Student: This site on a GNAT family acetyltransferase from Vibrio mixes greasy side chains with charged ones and stretches of loop backbone. How does a binder cover the nonpolar parts while satisfying polar groups that would otherwise bond to water?

The target sequence is: MSIQGIVSSTWSDILQLQQGVYLSVEPESLEVLQSKWLRSPETCFVFNEDSQVMGYLLAHSWNTEIPPKLFKPLPSNTEGSILFLHDLAVRKSESGKGIGKKLIAQLLKTAHLQGYEQILLVAVQNSVNFWKKQGFIPLNQKVNECYGEGAQLMRRVLVA

The starting design, a 94-residue minibinder, is: LREFLGIPEDFVRDFVADLLESDSGNLVREDDDGYRLRARRSRRGDRFNLFVTYIANDDVSSGDFSANHYVSFRFTVDEDGRFLDVALISESLD

Backbone model:
């Protein structure tokens, strides 16, 4: 099966992939990224092919429409009915093979089964149209400047 | 219910009562062994769905464990906390 959970040994591959995708952006530390996984391991995935990580998705339980601050571990007592999609990254050599859409499809399936009421994300720069095609709707709320200029809060409602 | 989950009936009953009485409808609890329960209450008409995930909290620095060791259940209860249904919704693939 190509989509799998994350284990402790997966993290070195995730960090290498992150560095290869976000060349001009300061990476978050391992501690910060792992805080999201440790909260919600059931909504964090990798796409494996031939024992190599080709993409990853990190999402975690959250309780507010205000996104978490970047570069800090998740604060205690912030679990809730919102699923915050923190990061989706695919190896550039594997771009266009639908890996990102497969990871999103797995997250949507899991989010439905887990009873989450909505998925919230902050789209940066040129990704807003991609997320619109995935059923996310932009919200007018401002996001913290740590997400950069042009960052757009977006939501997908899961419950009818 | 005890046999289905392998968890003492008293623990499940007390946990459900605490979750139903929670103001936020969210509960995070660490058991005596350091494992975490993360749960959320969702109202469904005159009933509740309780989404419960039991998560292992291993020391990553020791390197002897996987933090994705978890199991998730959905309980359906009435307004008095009586169990109506239980379903396994996901578990780690170790």
């Amino acid at each position: 099966m190509s989509i799998q959970g994350i284990v402790s040994s997966t993290w070195s591959d995730i960090l290498q992939l992150q560095q290869g995708v976000y060349l001009s952006v300061e990476p978050e530390s391992l501690e910060v990224l792992q805080s999201k996984w440790l909260r919600s391991p059931e909504t964090c995935f990798v796409f494996n092919e031939d024992s190599q990580v080709m993409g990853y998705l990190l999402a975690h339980s959250w309780n507010t429409e205000i996104p978490p601050k970047l570069f800090k571990p998740l604060p205690s007592n912030t679990e809730g009915s919102i699923l915050f999609l923190h990061d989706l990254a695919v190896r550039k050599s594997e771009s266009g093979k639908g890996i990102g859409k497969k990871l999103i499809a797995q997250l949507l399936k899991t989010a439905h089964l887990q009873g989450y009421e909505q998925i919230l994300l902050v789209a940066v720069q040129n990704s807003v149209n991609f997320w619109k095609k995935q059923g996310f709707i932009p919200l007018n709320q401002k996001v913290n400047e740590c997400y950069g200029e042009g960052a757009q809060l977006m939501r997908r409602v899961l419950v009818a | 219910l005890r046999e289905f989950l392998g968890i003492p009936e008293d623990f499940v009953r007390d946990f459900v009562a605490d979750l139903l009485e929670s103001d936020s409808g969210n509960l995070v609890r660490e058991d005596d062994d350091g494992y975490r329960l993360r749960a959320r209450r969702s109202r469904r008409g005159d009933r509740f769905n309780l989404f419960v995930t039991y998560i292992a909290n291993d020391d990553v620095s020791s390197g002897d464990f996987s933090a994705n060791h978890y199991v998730s259940f959905r309980f359906t209860v009435d307004e008095d906390g009586r169990f109506l249904d239980v379903a396994l919704i996901s578990e780690s693939l170790d």

Tutor: We can examine that through mutants of the binder, each made from the running best and compared with it. All the structures and binding outcomes here are predicted, not measured.

Student: The first mutant is V60→F + N68→D, both in a binder loop. V60 has no steady contact, and N68 only grazes target I6, V7, W37 and P41. Is it beneficial, detrimental or neutral?

Tutor: Strongly beneficial in the prediction, so both changes enter the running best. D68 rests against target V7 and S8, hydrogen-bonding to the backbone and side chain of S8, and binder A67 gains contact with target P41. A carboxylate suits the donors at the start of a helix, which is the likely reason. F60 makes no steady contact, though it could help indirectly.

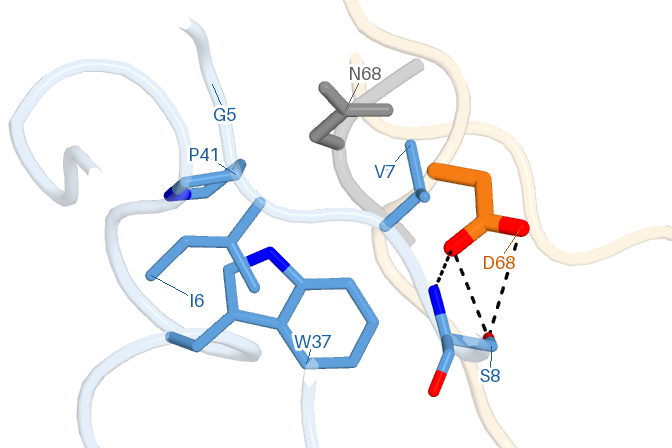
N68→D near target V7, S8, W37 and P41, with the old side chain gray, the new one orange and target residues blue. Only one of the repeated predictions is pictured each time, with dashes for its possible hydrogen bonds; some don't hold up in repeat predictions, and the text doesn't count them.

Student: Binder F51, on the third strand, lies against target Q114 and G115, while S66 brushes target S8, W37 and L38. What does F51→L + S66→T do to binding?

Tutor: It is predicted to weaken binding. Both new residues keep the same partners, and binder S90 even gains a hydrogen bond to target Q114, so the contacts don't explain the loss. Perhaps a flat ring covers this helix end better than leucine.

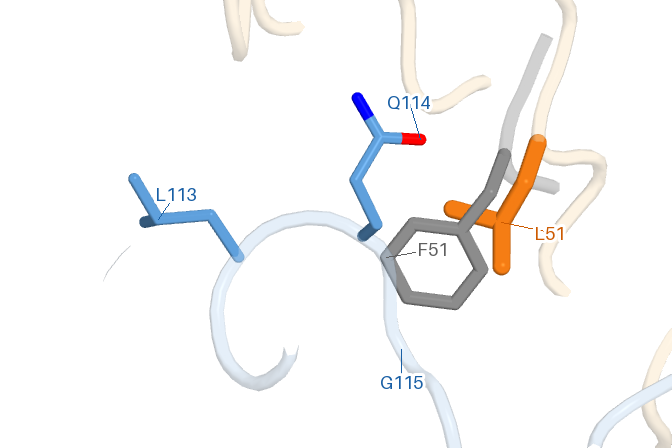
F51→L beside target L113, Q114 and G115.

Student: Binder R36, on the second strand, lightly touches target L38 and R39, and F51 covers target Q114 and G115. Weaker or stronger with R36→S + F51→T?

Tutor: Much weaker, as modelled. No reliable pose emerges, so there are no new contacts to read. Both side chains shrink, and losing the ring's nonpolar cover is one plausible cause.

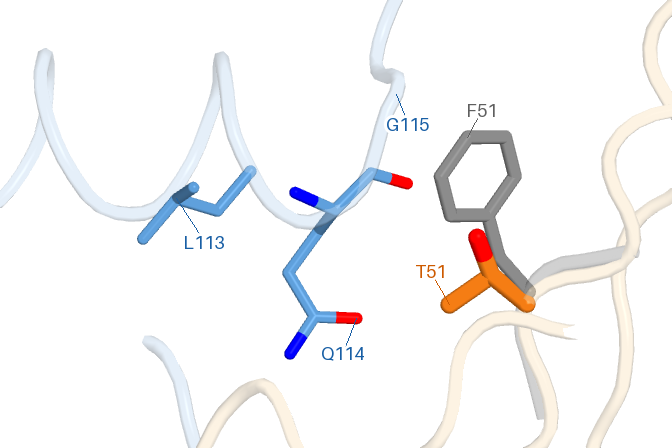
F51→T, laid onto the earlier design's pose, with target L113, Q114 and G115.

Student: Binder D68 hydrogen-bonds to target S8, and I89, on the fifth strand, sits against target L113 and Q114. Does D68→Y + I89→V reduce affinity?

Tutor: Yes, predicted affinity falls sharply. Y68 still touches target V7 but loses the bonds to S8, and the shorter V89 reaches only target L113. Either loss could be responsible.

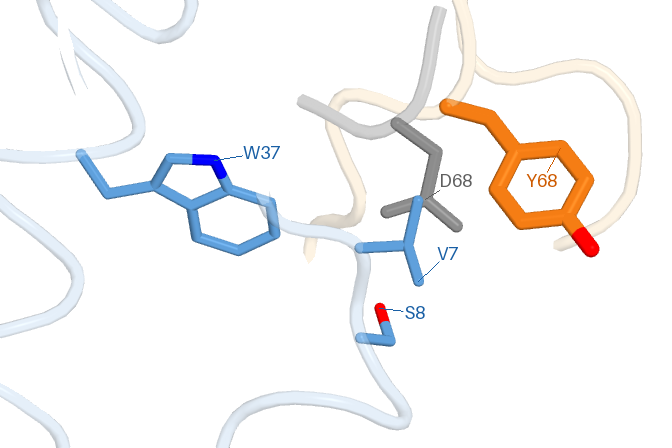
D68→Y near target V7, S8 and W37.

Student: Binder F65 just brushes target L38, and D68 holds target V7 and S8. Does F65→Y + D68→S loosen or tighten the grip?

Tutor: It loosens the computed grip greatly. S68 lies against target W37 and P41 without bonding to S8, which Y65 now touches. Binder A67 loses target W37, L38 and P41. The loop seems to resettle, suggesting that a small polar group cannot simply stand in for aspartate.

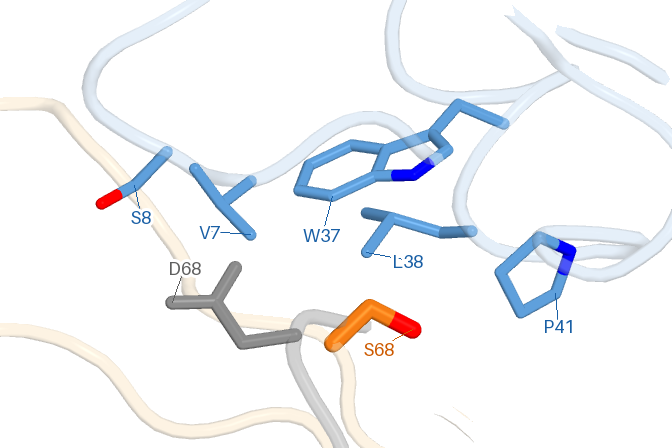
D68→S with target V7, S8, W37, L38 and P41.

Student: Take binder R36, at the edge of target L38 and R39, and F51, over target Q114 and G115. How would you label R36→Q + F51→S?

Tutor: Severely detrimental, by prediction, with no trustworthy pose. Glutamine keeps more length than serine did at 36, but again the charge goes and a small polar residue replaces the ring. Their effects cannot be separated.

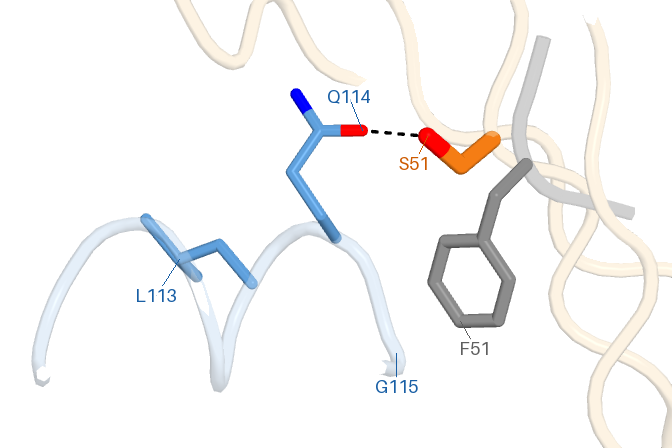
F51→S beside target L113, Q114 and G115.

Student: Binder R38 forms a salt bridge with target E42, bonds to the backbone of target R39 and leans on target E79. F65 skims target L38. What happens with R38→D + F65→L?

Tutor: Predicted binding weakens drastically, and the binder finds no dependable placement. Aspartate would put negative charge near the target's glutamates and cannot donate arginine's hydrogen bonds. That is the likelier cause, though L65 may contribute.

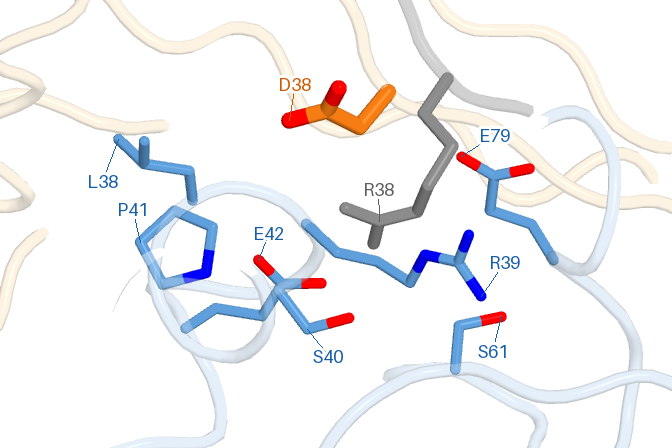
R38→D amid target L38, R39, S40, P41, E42 and E79.

Student: Binder V28, on the first strand, touches target E79, and A67 nestles against target W37, L38 and P41. Is V28→K + A67→Q weaker or stronger?

Tutor: Far weaker in the model, with no credible pose. Lysine near a glutamate looks attractive, but glutamine may be too large and polar for alanine's nonpolar niche. Neither change is tested alone.

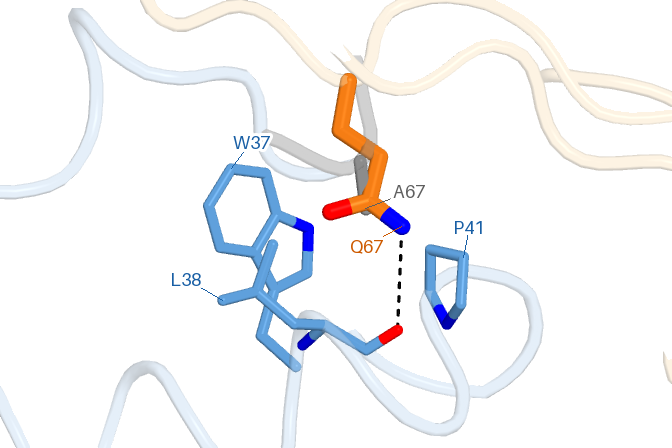
A67→Q against target W37, L38 and P41.

Student: Does R36→F + A67→G lower affinity? It replaces the arginine grazing target L38 and R39 and the alanine against target W37, L38 and P41.

Tutor: Yes, expected affinity drops steeply. F36 has no steady partner, G67 only skims the patch, and binder R40 loses its backbone bond to target G115. Removing the methyl probably costs nonpolar contact and makes the loop floppier.

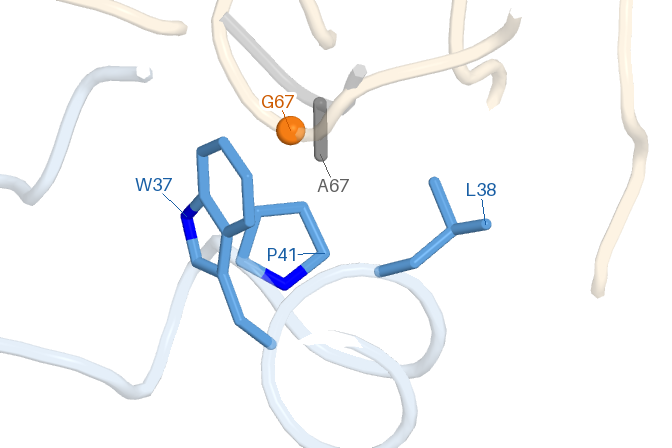
A67→G by target W37, L38 and P41.

Student: With F51 on target Q114 and G115, and D68 bonded to target S8, which way does F51→I + D68→R move the grip?

Tutor: Toward a much looser predicted grip. I51 keeps only target Q114. R68 leaves S8 for target W37, L38 and P41, bonding to the backbone of L38, while binder A67 loses W37 and L38. Binder R36 gains a salt bridge with target E79 but approaches the like charge of target R39. The new bonds apparently cannot replace the old arrangement.

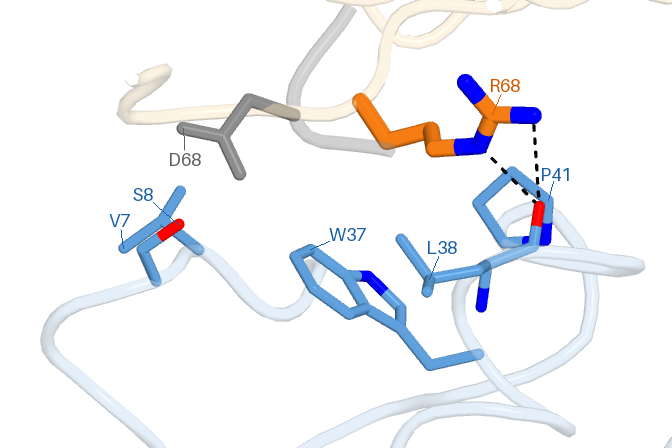
D68→R with target V7, S8, W37, L38 and P41.

Student: Next is R36→Q + A67→P, where R36 borders target L38 and R39, and A67 meets target W37, L38 and P41. Beneficial, detrimental or neutral?

Tutor: Highly detrimental, as computed. P67 keeps alanine's partners, and Q36 has no steady contact. Hydrogen bonds appear elsewhere, but binder R38 loses its salt bridge with target E42, and both it and V28 come off target E79. Proline's rigidity or the missing arginine may shift the binder's seating.

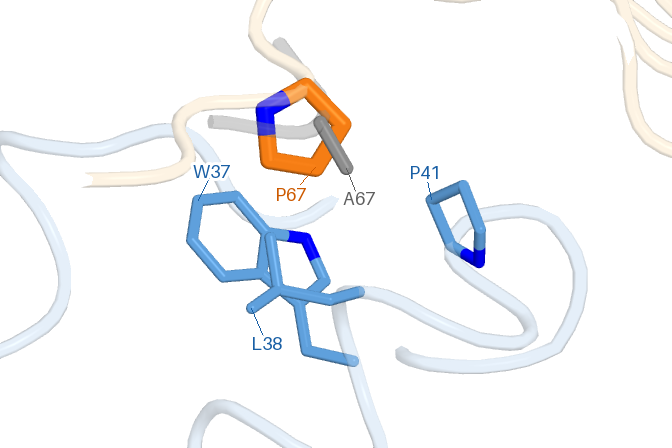
A67→P against target W37, L38 and P41.

Student: Binder V28 rests on target E79, and T53, on the third strand, grazes target E42 and Q114. What does V28→A + T53→S do?

Tutor: It greatly weakens modelled binding. S53 gains a hydrogen bond to target E42, but A28 scarcely reaches target E79. Binder R38 also leaves E79, and R40 loses target S81 and G115. Both changes remove a branch of the kind that favors strands, so the sheet may support its arginines less well.

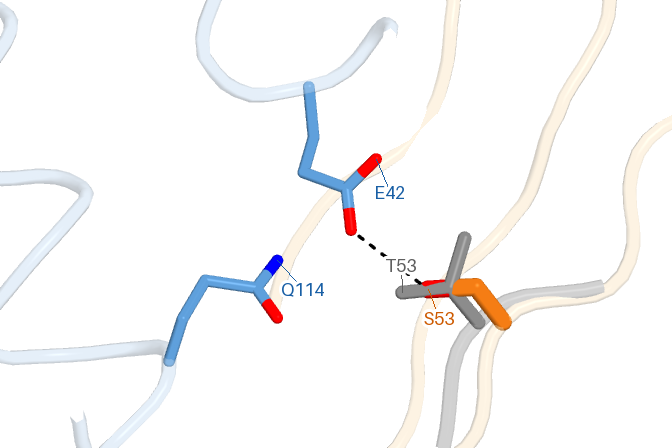
T53→S near target E42 and Q114.

Student: Binder N26, on the first strand, brushes target E79 and G80. Y70, on the fourth, lies on target P41 and E42. Weaker or stronger with N26→A + Y70→W?

Tutor: Stronger, by prediction, and both changes join the running best. A26 settles against target E79, and W70 keeps tyrosine's partners. Binder R38 gains a salt bridge with E79 and contact with target R39 and S40, although R40 loses S81 and G115. The broader ring may cover the proline better, and alanine may make room around the glutamate, but the credit cannot be divided.

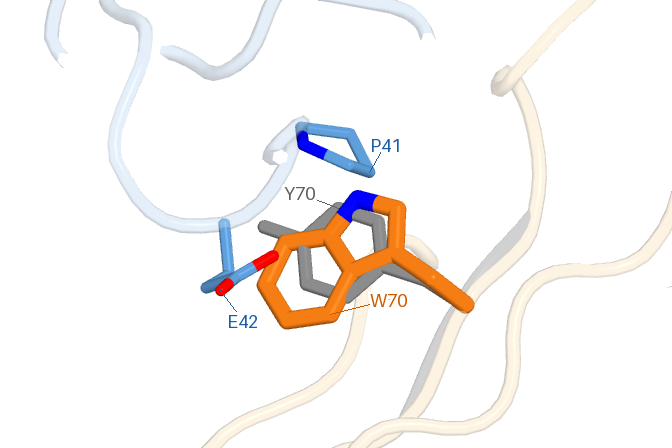
Y70→W over target P41 and E42.

Student: Binder S42, on the second strand, just reaches target E117, and F51 still covers target Q114 and G115. Does S42→V + F51→M reduce affinity?

Tutor: Yes, predicted affinity decreases. V42 grazes target G115, and M51 retains only Q114. Binder R40 loses its salt bridge with target E79 and its hydrogen bond to target Y116. Flexible methionine may be a poor substitute for the ring, though valine could share the blame.

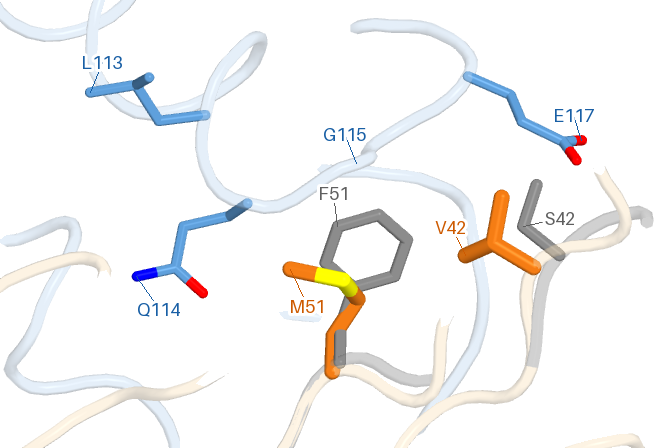
F51→M and S42→V near target L113, Q114, G115 and E117.

Student: Binder S90, on the fifth strand, touches target Q114 only lightly, as S42 does target E117. Does S42→R + S90→Q weaken or strengthen the grip?

Tutor: Neither; the computed grip is essentially unchanged, and the running best stays. Q90 hydrogen-bonds to target T110 and Q114 and meets L113, while R42 merely skims its neighbors, including target E117. Binder R40 loses its salt bridge with target E79, so gains and losses may cancel.

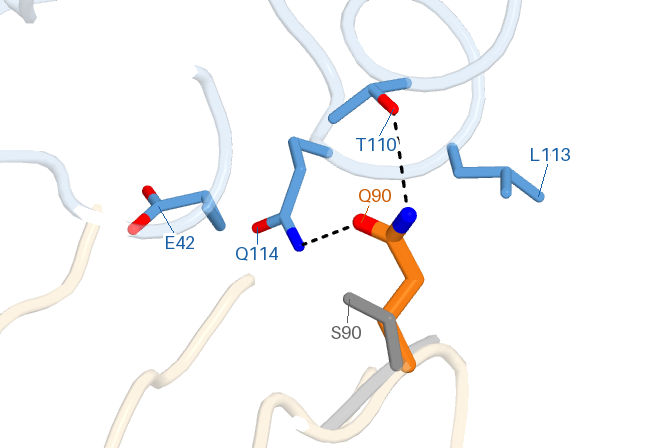
S90→Q with target E42, T110, L113 and Q114.

Student: What label fits S90→Q + S92→Q? S90 grazes target Q114, and S92, in a binder loop, has no steady partner.

Tutor: Neutral in the prediction, so neither is kept. Q90 bonds to target Q114 and Q92 to the backbone of target I6, while binder I89 loses target L113. Hydrogen bonds at an exposed edge may do little more than replace bonds to water.

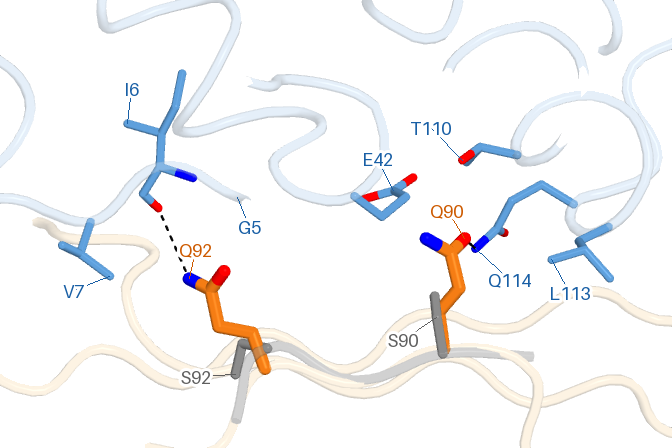
S90→Q and S92→Q near target I6, V7, T110, L113 and Q114.

Student: Binder A39, on the second strand, brushes target E79, and S90 brushes target Q114. What does A39→G + S90→Q do to binding?

Tutor: Nothing notable; predicted binding holds steady. G39 has no steady contact. Q90 bonds to target T110 and Q114 and touches L113, which binder I89 again loses. That looks like an exchange of contacts with no net gain.

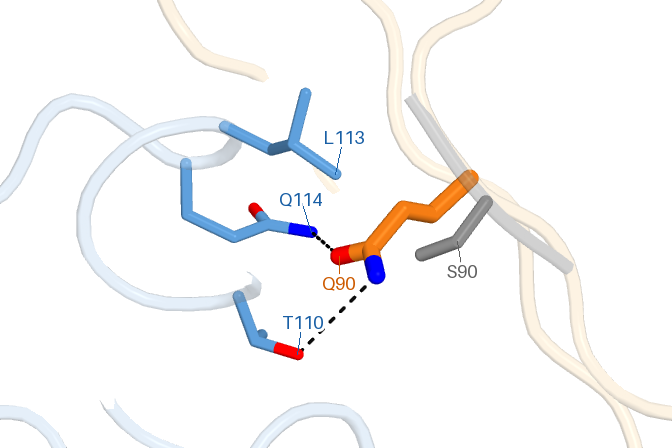
S90→Q beside target T110, L113 and Q114.

Student: Which design is best overall?

Tutor: The one carrying N26→A + V60→F + N68→D + Y70→W. It is predicted to bind far better than the start, with a confidently modelled interface.

Its sequence is: LREFLGIPEDFVRDFVADLLESDSGALVREDDDGYRLRARRSRRGDRFNLFVTYIANDDFSSGDFSADHWVSFRFTVDEDGRFLDVALISESLD

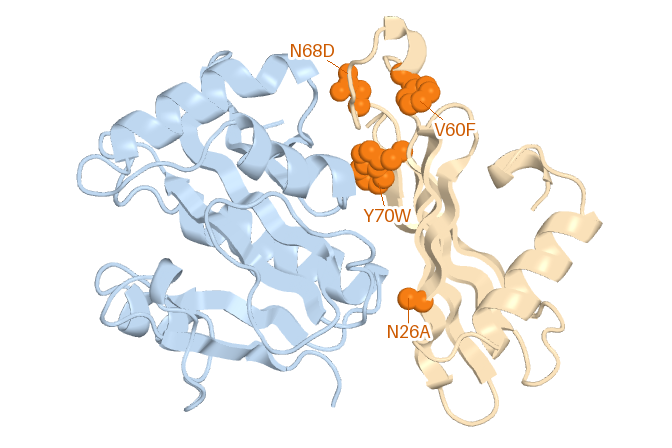
The whole final complex, with the target pale blue, the binder pale orange and side chains that differ from the start as orange spheres.

Student: So what does this target want from a binder?

Tutor: The changes came in pairs, so each preference is an inference. The predictions favor aspartate at binder position 68 to accept hydrogen bonds from target S8, and alanine at 67 against target W37, L38 and P41. They favor aromatic rings at 51, over target Q114 and G115, and at 70, over target P41 and E42. Arginines at binder 38 and 40 answer target E42 and E79, while binder R36 bonds to the backbone of target L38. Around these, the favored design has alanine at 26, branched side chains at 28, 53, 55 and 89, and S72 bonded to target Q114.

The predictions argue against acid at binder 38, trimming the branched strand residues, or replacing R36, F51, A67 or D68. Extra hydrogen bonds from 90 and 92 bring no predicted gain, and those added elsewhere do not appear to make up for disturbing the central contacts.